Biochemist: The target is a DUF4248 domain-containing protein from Bacteroidales: MKQEDKAILYSFKQLSMRYSPDLQPDSASKQLMRWVMYHPDLKQKLENAGWHKGARRLTPLMVELIYDSLGEP

The starting antibody Fv is: VH: QVQLVQSGAEVKKPGSSVKVSCKASGGSFRRAGYSWVRQAPGQGLEWMGGIFLEEDEINYAQKFQGRVTITADESTSTAYMELSSLRSEDTAVYYCARSYGVTYNFKFWGQGTLVTVSS VL: DIVMTQSPDSLAVSLGERATINCKSSQSLFSSIDNAYGLAWYQQKPGQPPKLLIYWASIRYSGVPDRFSGSGSGTDFTLTISSLQAEDVAVYYCQQTLQLPLTFGQGTKVEIK

Modelled complex:
């Protein structure tokens, strides 16, 4: 069974709410985006993986990069 | 910090079964994948199977199909691997390994459980 | 099953010199969803579990020293230790993460010459 048959795309907003469960969804999204932009190299790693600012969906690779840089929510 | 703690070493007779536990702390138990990888003395690594609770998915390597059962108890954050019909060739260290979802990059490993199968 | 083959089986390198380990898969490890190669590298010292060094072929895991790097594409991959240190004496394994069953290379033992 190929990994491609199990591809799961993640919502940036849902991930943001997992990191900041006490914030409203839009505020949680802004908080996660701030952490991505302030991290020394996370933005560049995400862009190398095909991410762009404002993307609503994340690949498993992108989620791994976020978890490795910021810790799991 | 994520940590995986496995049950202690076991000595088993051929034909019996063993059940190894792997208790996870830190992170989300449900959103991670837990695989079992074994290593016979002086040998390489062999994936046996894995479980991913969020997707209700359990997969086994064909070599172990029918002898291995992988389960998890979400309430105790514990994954289990049971191997039946043990043979001397099953003597190995059994590791649990954790990945983020279905990507299978094993970022956290248990300390290993030595299972010795001898008469 | 995807067969993973490492070369060499063992390697002796002087302190401070470059160590190069090759890994070849029996089929492409490209993931179209992630636009990347499903290939990981692990280090294992005696009596210890493996430790992840590199994932997605070229991404260094958190806490791994800069002297470790991964490269390659398609079916051919390389782990490079740019300046071997005493603590790098270990067995190194590649692993494909693309499809089940997950498979590992046979290992490469790295020693100090």

Structural biologist: Every effect on binding I describe, like every structure, comes from computation rather than experiment.

Biochemist: I number each chain sequentially, marking heavy and light with H: and L: and leaving target residues unprefixed. In CDR-H1, H:Arg31 rests against the similarly charged Arg18. Does the H:p.Arg31Phe mutant lose affinity?

Structural biologist: No, predicted affinity is preserved. Phenylalanine still touches Arg18, so the repulsion probably costs little. The starting design stays.

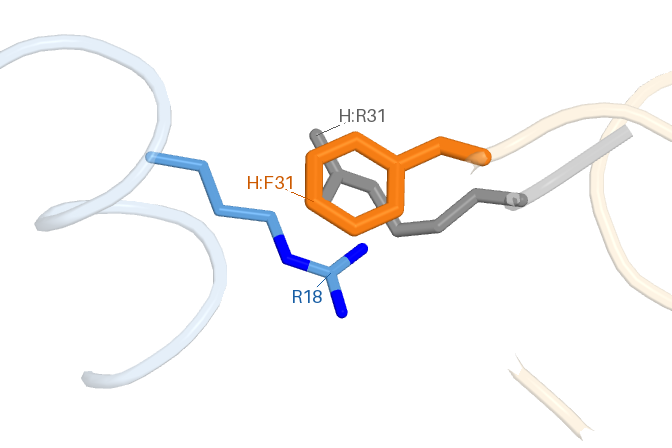
H:p.Arg31Phe beside Arg18, with the old side chain gray, the new one orange and target residues blue. Throughout, dashed lines are the polar contacts of just the one model drawn; only those that persist from model to model count as bonds in the text.

Biochemist: H:Tyr100 in CDR-H3 lies against Glu64, Tyr67 and Glu72. Is H:p.Tyr100Phe an upgrade or a downgrade?

Structural biologist: Neither; a predicted sideways move, and not kept. The ring contacts Tyr10, Val63, Glu64 and Tyr67, suggesting the hydroxyl is dispensable here.

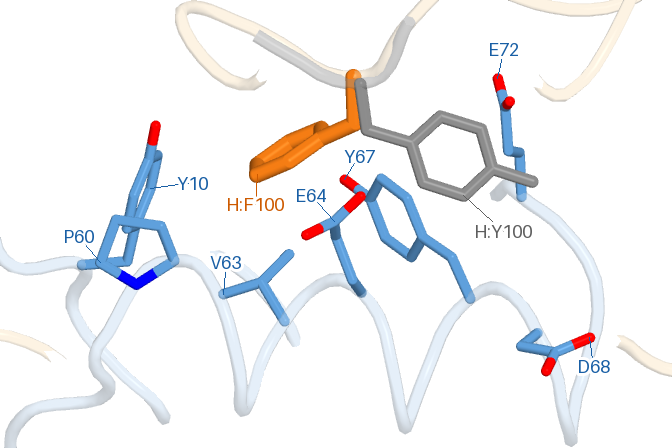
H:p.Tyr100Phe among Tyr10, Val63, Glu64, Tyr67 and Glu72.

Biochemist: L:Asp34 in CDR-L1 touches Leu61 and hydrogen-bonds to its backbone. What happens to affinity with L:p.Asp34Tyr?

Structural biologist: Computed affinity falls. Tyrosine reaches Ala7, Pro60 and Leu61, but that apparently cannot repay losing the backbone bond and the salt bridge from H:Lys107 to Asp68.

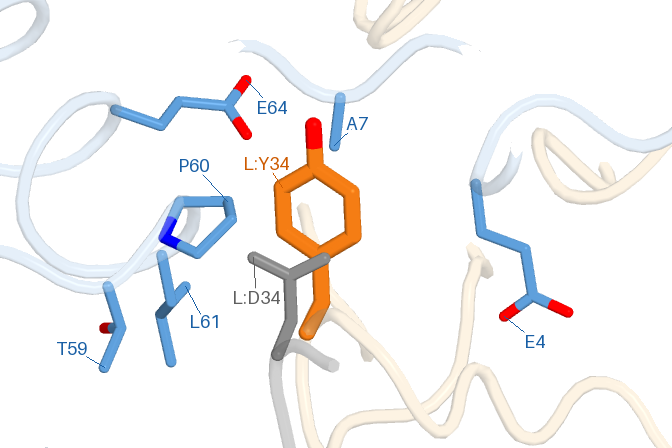
L:p.Asp34Tyr near Ala7, Pro60 and Leu61.

Biochemist: H:Arg98 in CDR-H3 forms a salt bridge with Glu72, while the backbones of H:Val102 and L:Ser32 bond to Gln3 and Glu4, respectively. Would binding be better or worse after H:p.Arg98Lys, H:p.Val102Trp and L:p.Ser32Asn?

Structural biologist: Worse, the prediction says. Those interactions all survive, and tryptophan adds contact with Lys6 and Ile8, so the contacts don't explain the decline.

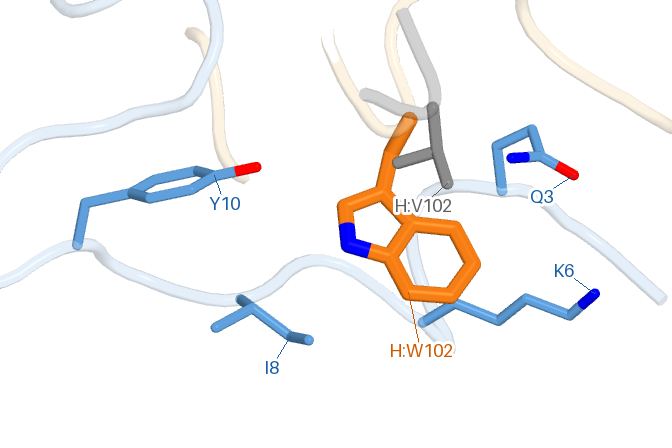
H:p.Val102Trp with Gln3, Lys6, Ile8 and Tyr10.

Biochemist: L:Tyr61 in CDR-L2 leans on Asp68, in a target helix. What does L:p.Tyr61Ser do to affinity?

Structural biologist: Raises it, as modelled, making this the best design so far. Serine hardly reaches Asp68, but H:Tyr100 and framework residue L:Tyr55 now close against that aspartate, and the L:Ser62 backbone bonds to it. Removing the bulky ring may let them approach.

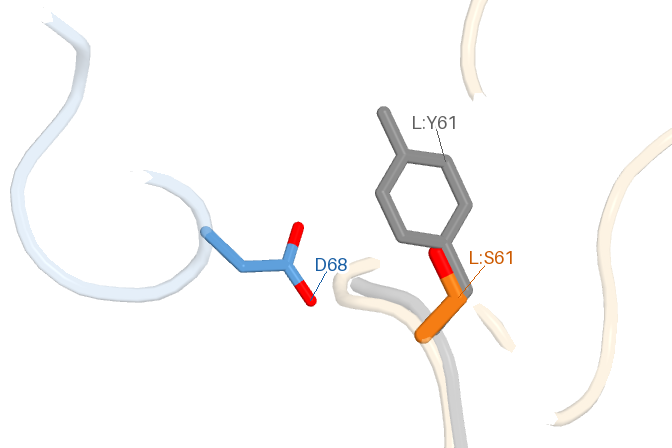
L:p.Tyr61Ser beside Asp68.

Biochemist: H:Phe108 in CDR-H3 only grazes Glu72. Does H:p.Phe108Met make a worse binder than the best design so far?

Structural biologist: Yes, it is predicted to bind worse. Methionine makes no lasting target contact, and L:Tyr55 loses its packing against Glu64. The phenylalanine may support the interface indirectly.

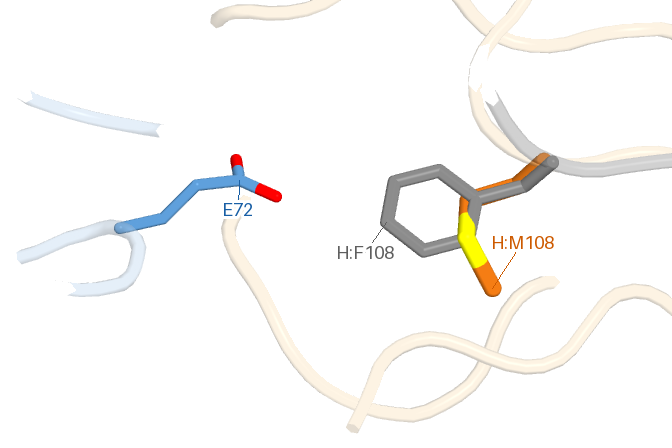
H:p.Phe108Met with Glu72.

Biochemist: H:Phe52 in CDR-H2 brushes Lys6, H:Arg98 pairs with Glu72, and the L:Ser32 backbone bonds to Glu4. Does a mutant with H:p.Phe52Ile, H:p.Arg98Tyr and L:p.Ser32Arg lose affinity?

Structural biologist: Yes, the predicted loss is large. Arginine gains a salt bridge to Glu4, but isoleucine has no stable contact, and tyrosine replaces the Glu72 salt bridge with a hydrogen bond and packing. Losing that charge pair may matter, though it isn't isolated here.

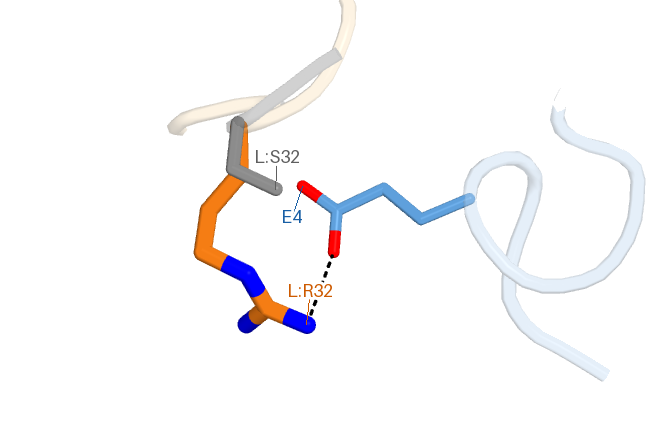
L:p.Ser32Arg beside Glu4.

Biochemist: In CDR-L1, L:Phe30 and L:Ser31 skim Glu4, next to the backbone bond from L:Ser32. Is combining L:p.Phe30Leu, L:p.Ser31Asp and L:p.Ser32Ile an upgrade or a downgrade?

Structural biologist: A large predicted downgrade. The binder cannot be placed reliably on the target, so its new contacts are unknown. Repulsion between the aspartate and Glu4 is only a guess.

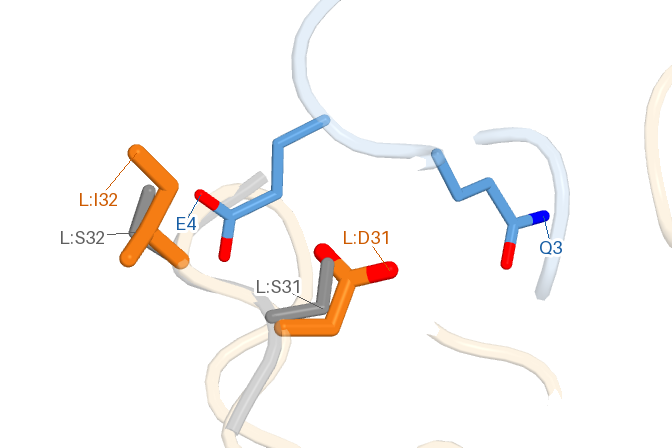
L:p.Ser31Asp and L:p.Ser32Ile near Gln3 and Glu4, overlaid on the earlier design's pose.

Biochemist: H:Arg31 touches Arg18, H:Tyr100 spans Glu64, Tyr67, Asp68 and Glu72, and H:Asn105 hydrogen-bonds to Glu64. What happens with H:p.Arg31Gln, H:p.Tyr100Arg and H:p.Asn105Leu?

Structural biologist: Modelled affinity falls sharply. Glutamine still touches Arg18, and arginine forms salt bridges with Glu64 and Glu72. But leucine merely rests on Glu64, which also loses its hydrogen bonds from H:Thr103 and L:Trp56. Dismantling that network probably outweighs the new charge pairs.

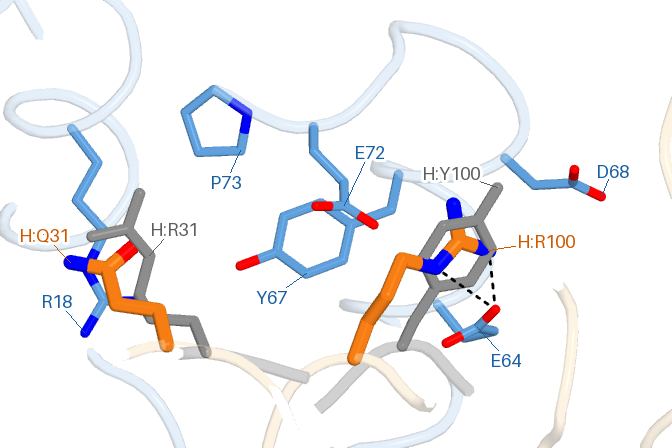
H:p.Tyr100Arg and H:p.Arg31Gln with Arg18, Glu64, Tyr67 and Glu72.

Biochemist: Back to L:Asp34, bonded to the Leu61 backbone. Would binding be better or worse after L:p.Asp34Asn?

Structural biologist: Better, by prediction, and it carries forward. Asparagine keeps the bond and the packing, while H:Tyr100 gains a hydrogen bond to Asp68. A neutral amide probably suits the hydrophobic surroundings better than a charge, while preserving the bond that tyrosine loses.

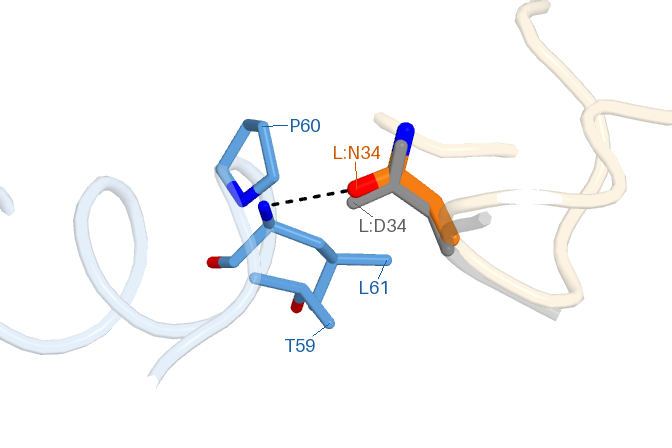
L:p.Asp34Asn beside Thr59, Pro60 and Leu61.

Biochemist: H:Phe108, L:Ser31 and, in CDR-L3, L:Gln99 make glancing contact with Glu72, Glu4 and Gln3, respectively. What do H:p.Phe108Gln, L:p.Ser31Ala and L:p.Gln99Leu do to affinity?

Structural biologist: Lower it greatly, in the prediction. Leucine meets Lys2, alanine still skims Glu4, and glutamine finds no consistent partner. Asp68 loses its bonds from H:Tyr100 and L:Ser62. Given the methionine result, I suspect the loss of H:Phe108 contributes.

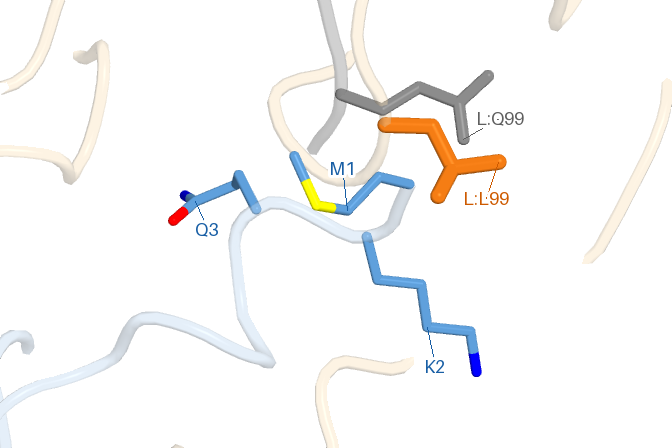
L:p.Gln99Leu near Met1, Lys2 and Gln3.

Biochemist: In CDR-H3, H:Thr103 touches and hydrogen-bonds to Glu64, H:Tyr104 lies against Gln3, and H:Phe106 has no persistent target contact. Is the binder worse after H:p.Thr103Ser, H:p.Tyr104Phe and H:p.Phe106Leu?

Structural biologist: No, it is expected to bind better, and becomes the best design so far. Serine keeps the Glu64 bond, H:Phe104 spreads across Met1, Lys2, Gln3 and Lys6, and leucine stays off the target. H:Glu55 gains a salt bridge to Lys6, while H:Glu54 loses one to Arg18. A closer fit around the target's N-terminus seems responsible, though no single substitution can take the credit.

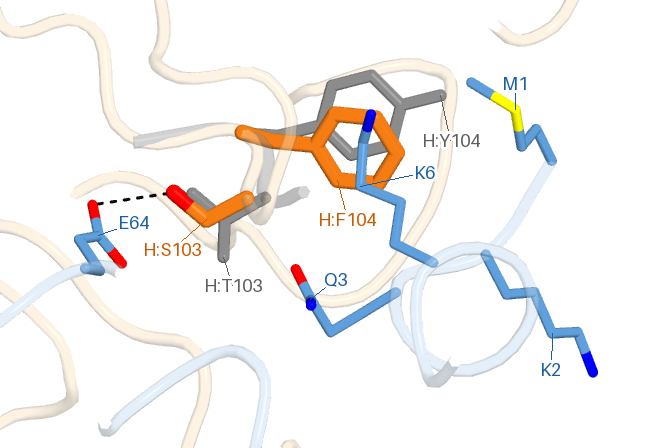
H:p.Tyr104Phe and H:p.Thr103Ser with Met1, Lys2, Gln3, Lys6 and Glu64.

Biochemist: L:Ser31 now just brushes Gln3. Does the L:p.Ser31Trp mutant lose affinity?

Structural biologist: Yes, predicted affinity drops. Tryptophan adds packing against Gln3, Glu4 and Pro60, so the contacts offer no clear reason.

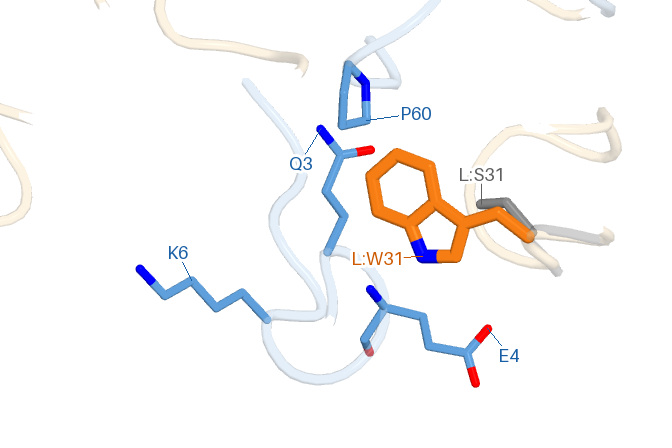
L:p.Ser31Trp near Gln3, Glu4 and Pro60.

Biochemist: L:Trp56 in CDR-L2 contacts Gln3 and Leu61 and hydrogen-bonds to Glu64. Is L:p.Trp56Thr an upgrade or a downgrade?

Structural biologist: A computed downgrade. Threonine retains only Leu61. It is probably too short to replace an indole, which offers both a broad surface and a hydrogen-bond donor.

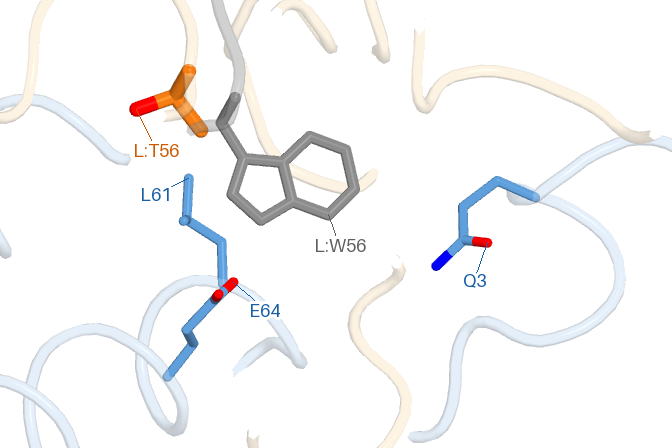
L:p.Trp56Thr with Gln3, Leu61 and Glu64.

Biochemist: H:Glu55 in CDR-H2 touches Met1 and pairs with Lys6. What happens to affinity with H:p.Glu55Trp?

Structural biologist: It holds steady in the prediction, so glutamate stays. Tryptophan lies against both residues, perhaps making up in packing for the lost salt bridge.

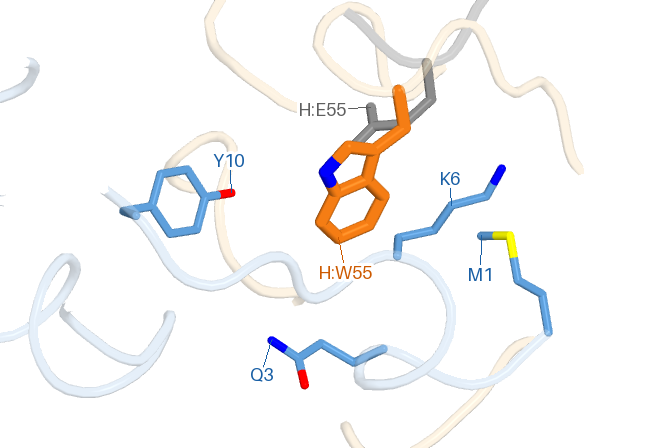
H:p.Glu55Trp near Met1 and Lys6.

Biochemist: H:Glu55 and L:Trp56 keep their partners, then, and the H:Gly101 backbone in CDR-H3 bonds to Lys6. Would binding be better or worse after H:p.Glu55Ile, H:p.Gly101Glu and L:p.Trp56Glu?

Structural biologist: Worse, as modelled. Isoleucine meets Lys6 and Ile8, and H:Glu101 adds hydrogen bonds to Tyr10 and Tyr67 and a salt bridge to Arg18. However, it sits near Glu72, while L:Glu56 faces Glu64 without the tryptophan's bond. Repulsion and the missing indole plausibly outweigh the gains.

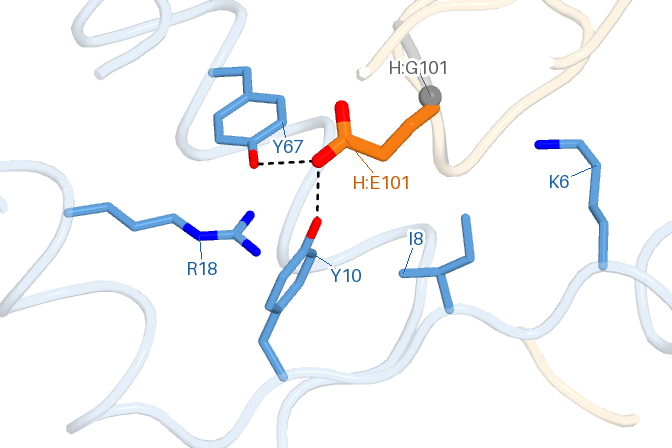
H:p.Gly101Glu among Lys6, Ile8, Tyr10, Arg18 and Tyr67.

Biochemist: L:Asn34 bonds to the Leu61 backbone, L:Ser61 scarcely reaches Asp68, and L:Leu100 in CDR-L3 holds Met1 through packing and a backbone bond. What do L:p.Asn34Ile, L:p.Ser61Arg and L:p.Leu100Trp do to affinity?

Structural biologist: They are predicted to lower it. Arginine pairs with Asp68 and tryptophan keeps the Met1 contacts, but isoleucine touches Pro60 and Leu61 without the hydrogen bond. That echoes the tyrosine at L:34, though renewed bulk at L:61 could also hurt.

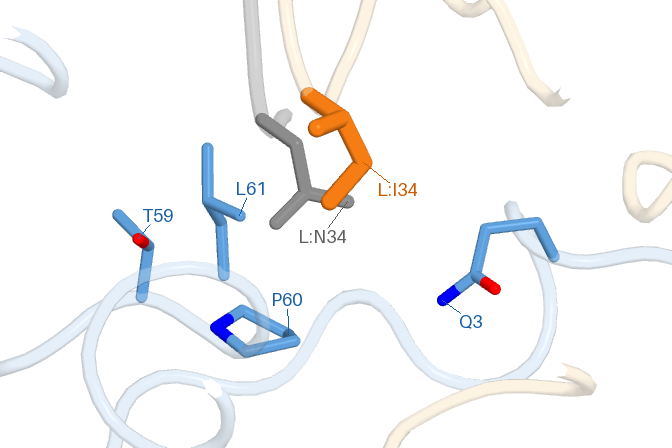
L:p.Asn34Ile beside Pro60 and Leu61.

Biochemist: H:Gly27 in CDR-H1 grazes Glu72, H:Tyr100 contacts Glu64, Tyr67, Asp68 and Glu72, and H:Phe104 covers the target's N-terminus. Is the binder worse after H:p.Gly27Arg, H:p.Tyr100Phe and H:p.Phe104Lys?

Structural biologist: Yes, predicted binding is weaker. Arginine rests on Glu72, H:Phe100 lets go of Glu64, and lysine only brushes Gln3. Since H:p.Tyr100Phe alone is neutral in the starting design, losing the H:Phe104 ring is the likelier cause.

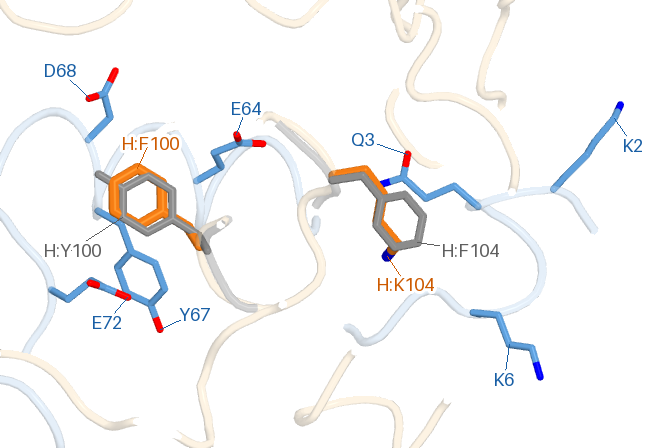
H:p.Tyr100Phe and H:p.Phe104Lys with Lys2, Gln3, Lys6, Glu64 and Tyr67.

Biochemist: Which design is best overall?

Structural biologist: The one carrying L:p.Tyr61Ser, L:p.Asp34Asn, H:p.Thr103Ser, H:p.Tyr104Phe and H:p.Phe106Leu. It has a confidently modelled interface and is predicted to bind far better than the start: VH: QVQLVQSGAEVKKPGSSVKVSCKASGGSFRRAGYSWVRQAPGQGLEWMGGIFLEEDEINYAQKFQGRVTITADESTSTAYMELSSLRSEDTAVYYCARSYGVSFNLKFWGQGTLVTVSS VL: DIVMTQSPDSLAVSLGERATINCKSSQSLFSSINNAYGLAWYQQKPGQPPKLLIYWASIRSSGVPDRFSGSGSGTDFTLTISSLQAEDVAVYYCQQTLQLPLTFGQGTKVEIK

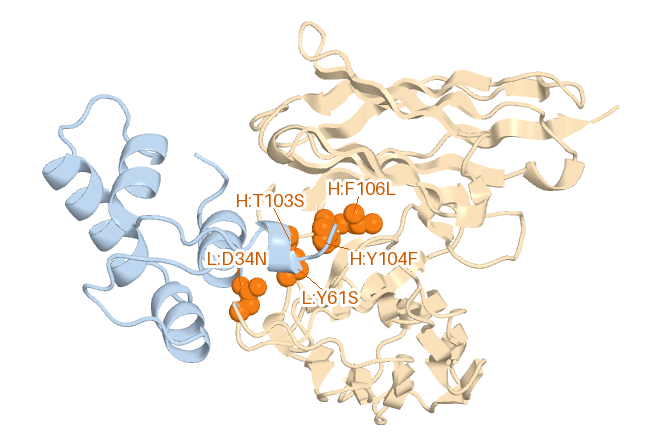
The final complex, with the target pale blue, the binder pale orange and side chains differing from the start as orange spheres.

Biochemist: So what does this target want from a binder?

Structural biologist: The predictions favor hydrogen-bond donors and aromatic rings around its acidic helix. H:Ser103, H:Asn105 and L:Trp56 bond to Glu64, L:Tyr55 and the L:Ser62 backbone bond to Asp68, and a ring at H:100 lies alongside. Positive charges at H:Lys107 and H:Arg98 pair with Asp68 and Glu72.

At the target's N-terminus, they favor a hydrophobic ring at H:104, backed by main-chain bonds from H:Gly101, H:Val102, L:Leu98 and L:Leu100. They also prefer a small residue at L:61, a neutral amide at L:34 for the Leu61 backbone, and phenylalanine at H:108, although it scarcely meets the target. H:31 and H:55 each tolerate an aromatic replacement.

They argue against bulk at L:31, new acids beside the target's glutamates, and trading the hydrogen bonds to Glu64 or Leu61 for hydrophobic contact. Extra packing or a new salt bridge is no guarantee of better predicted binding.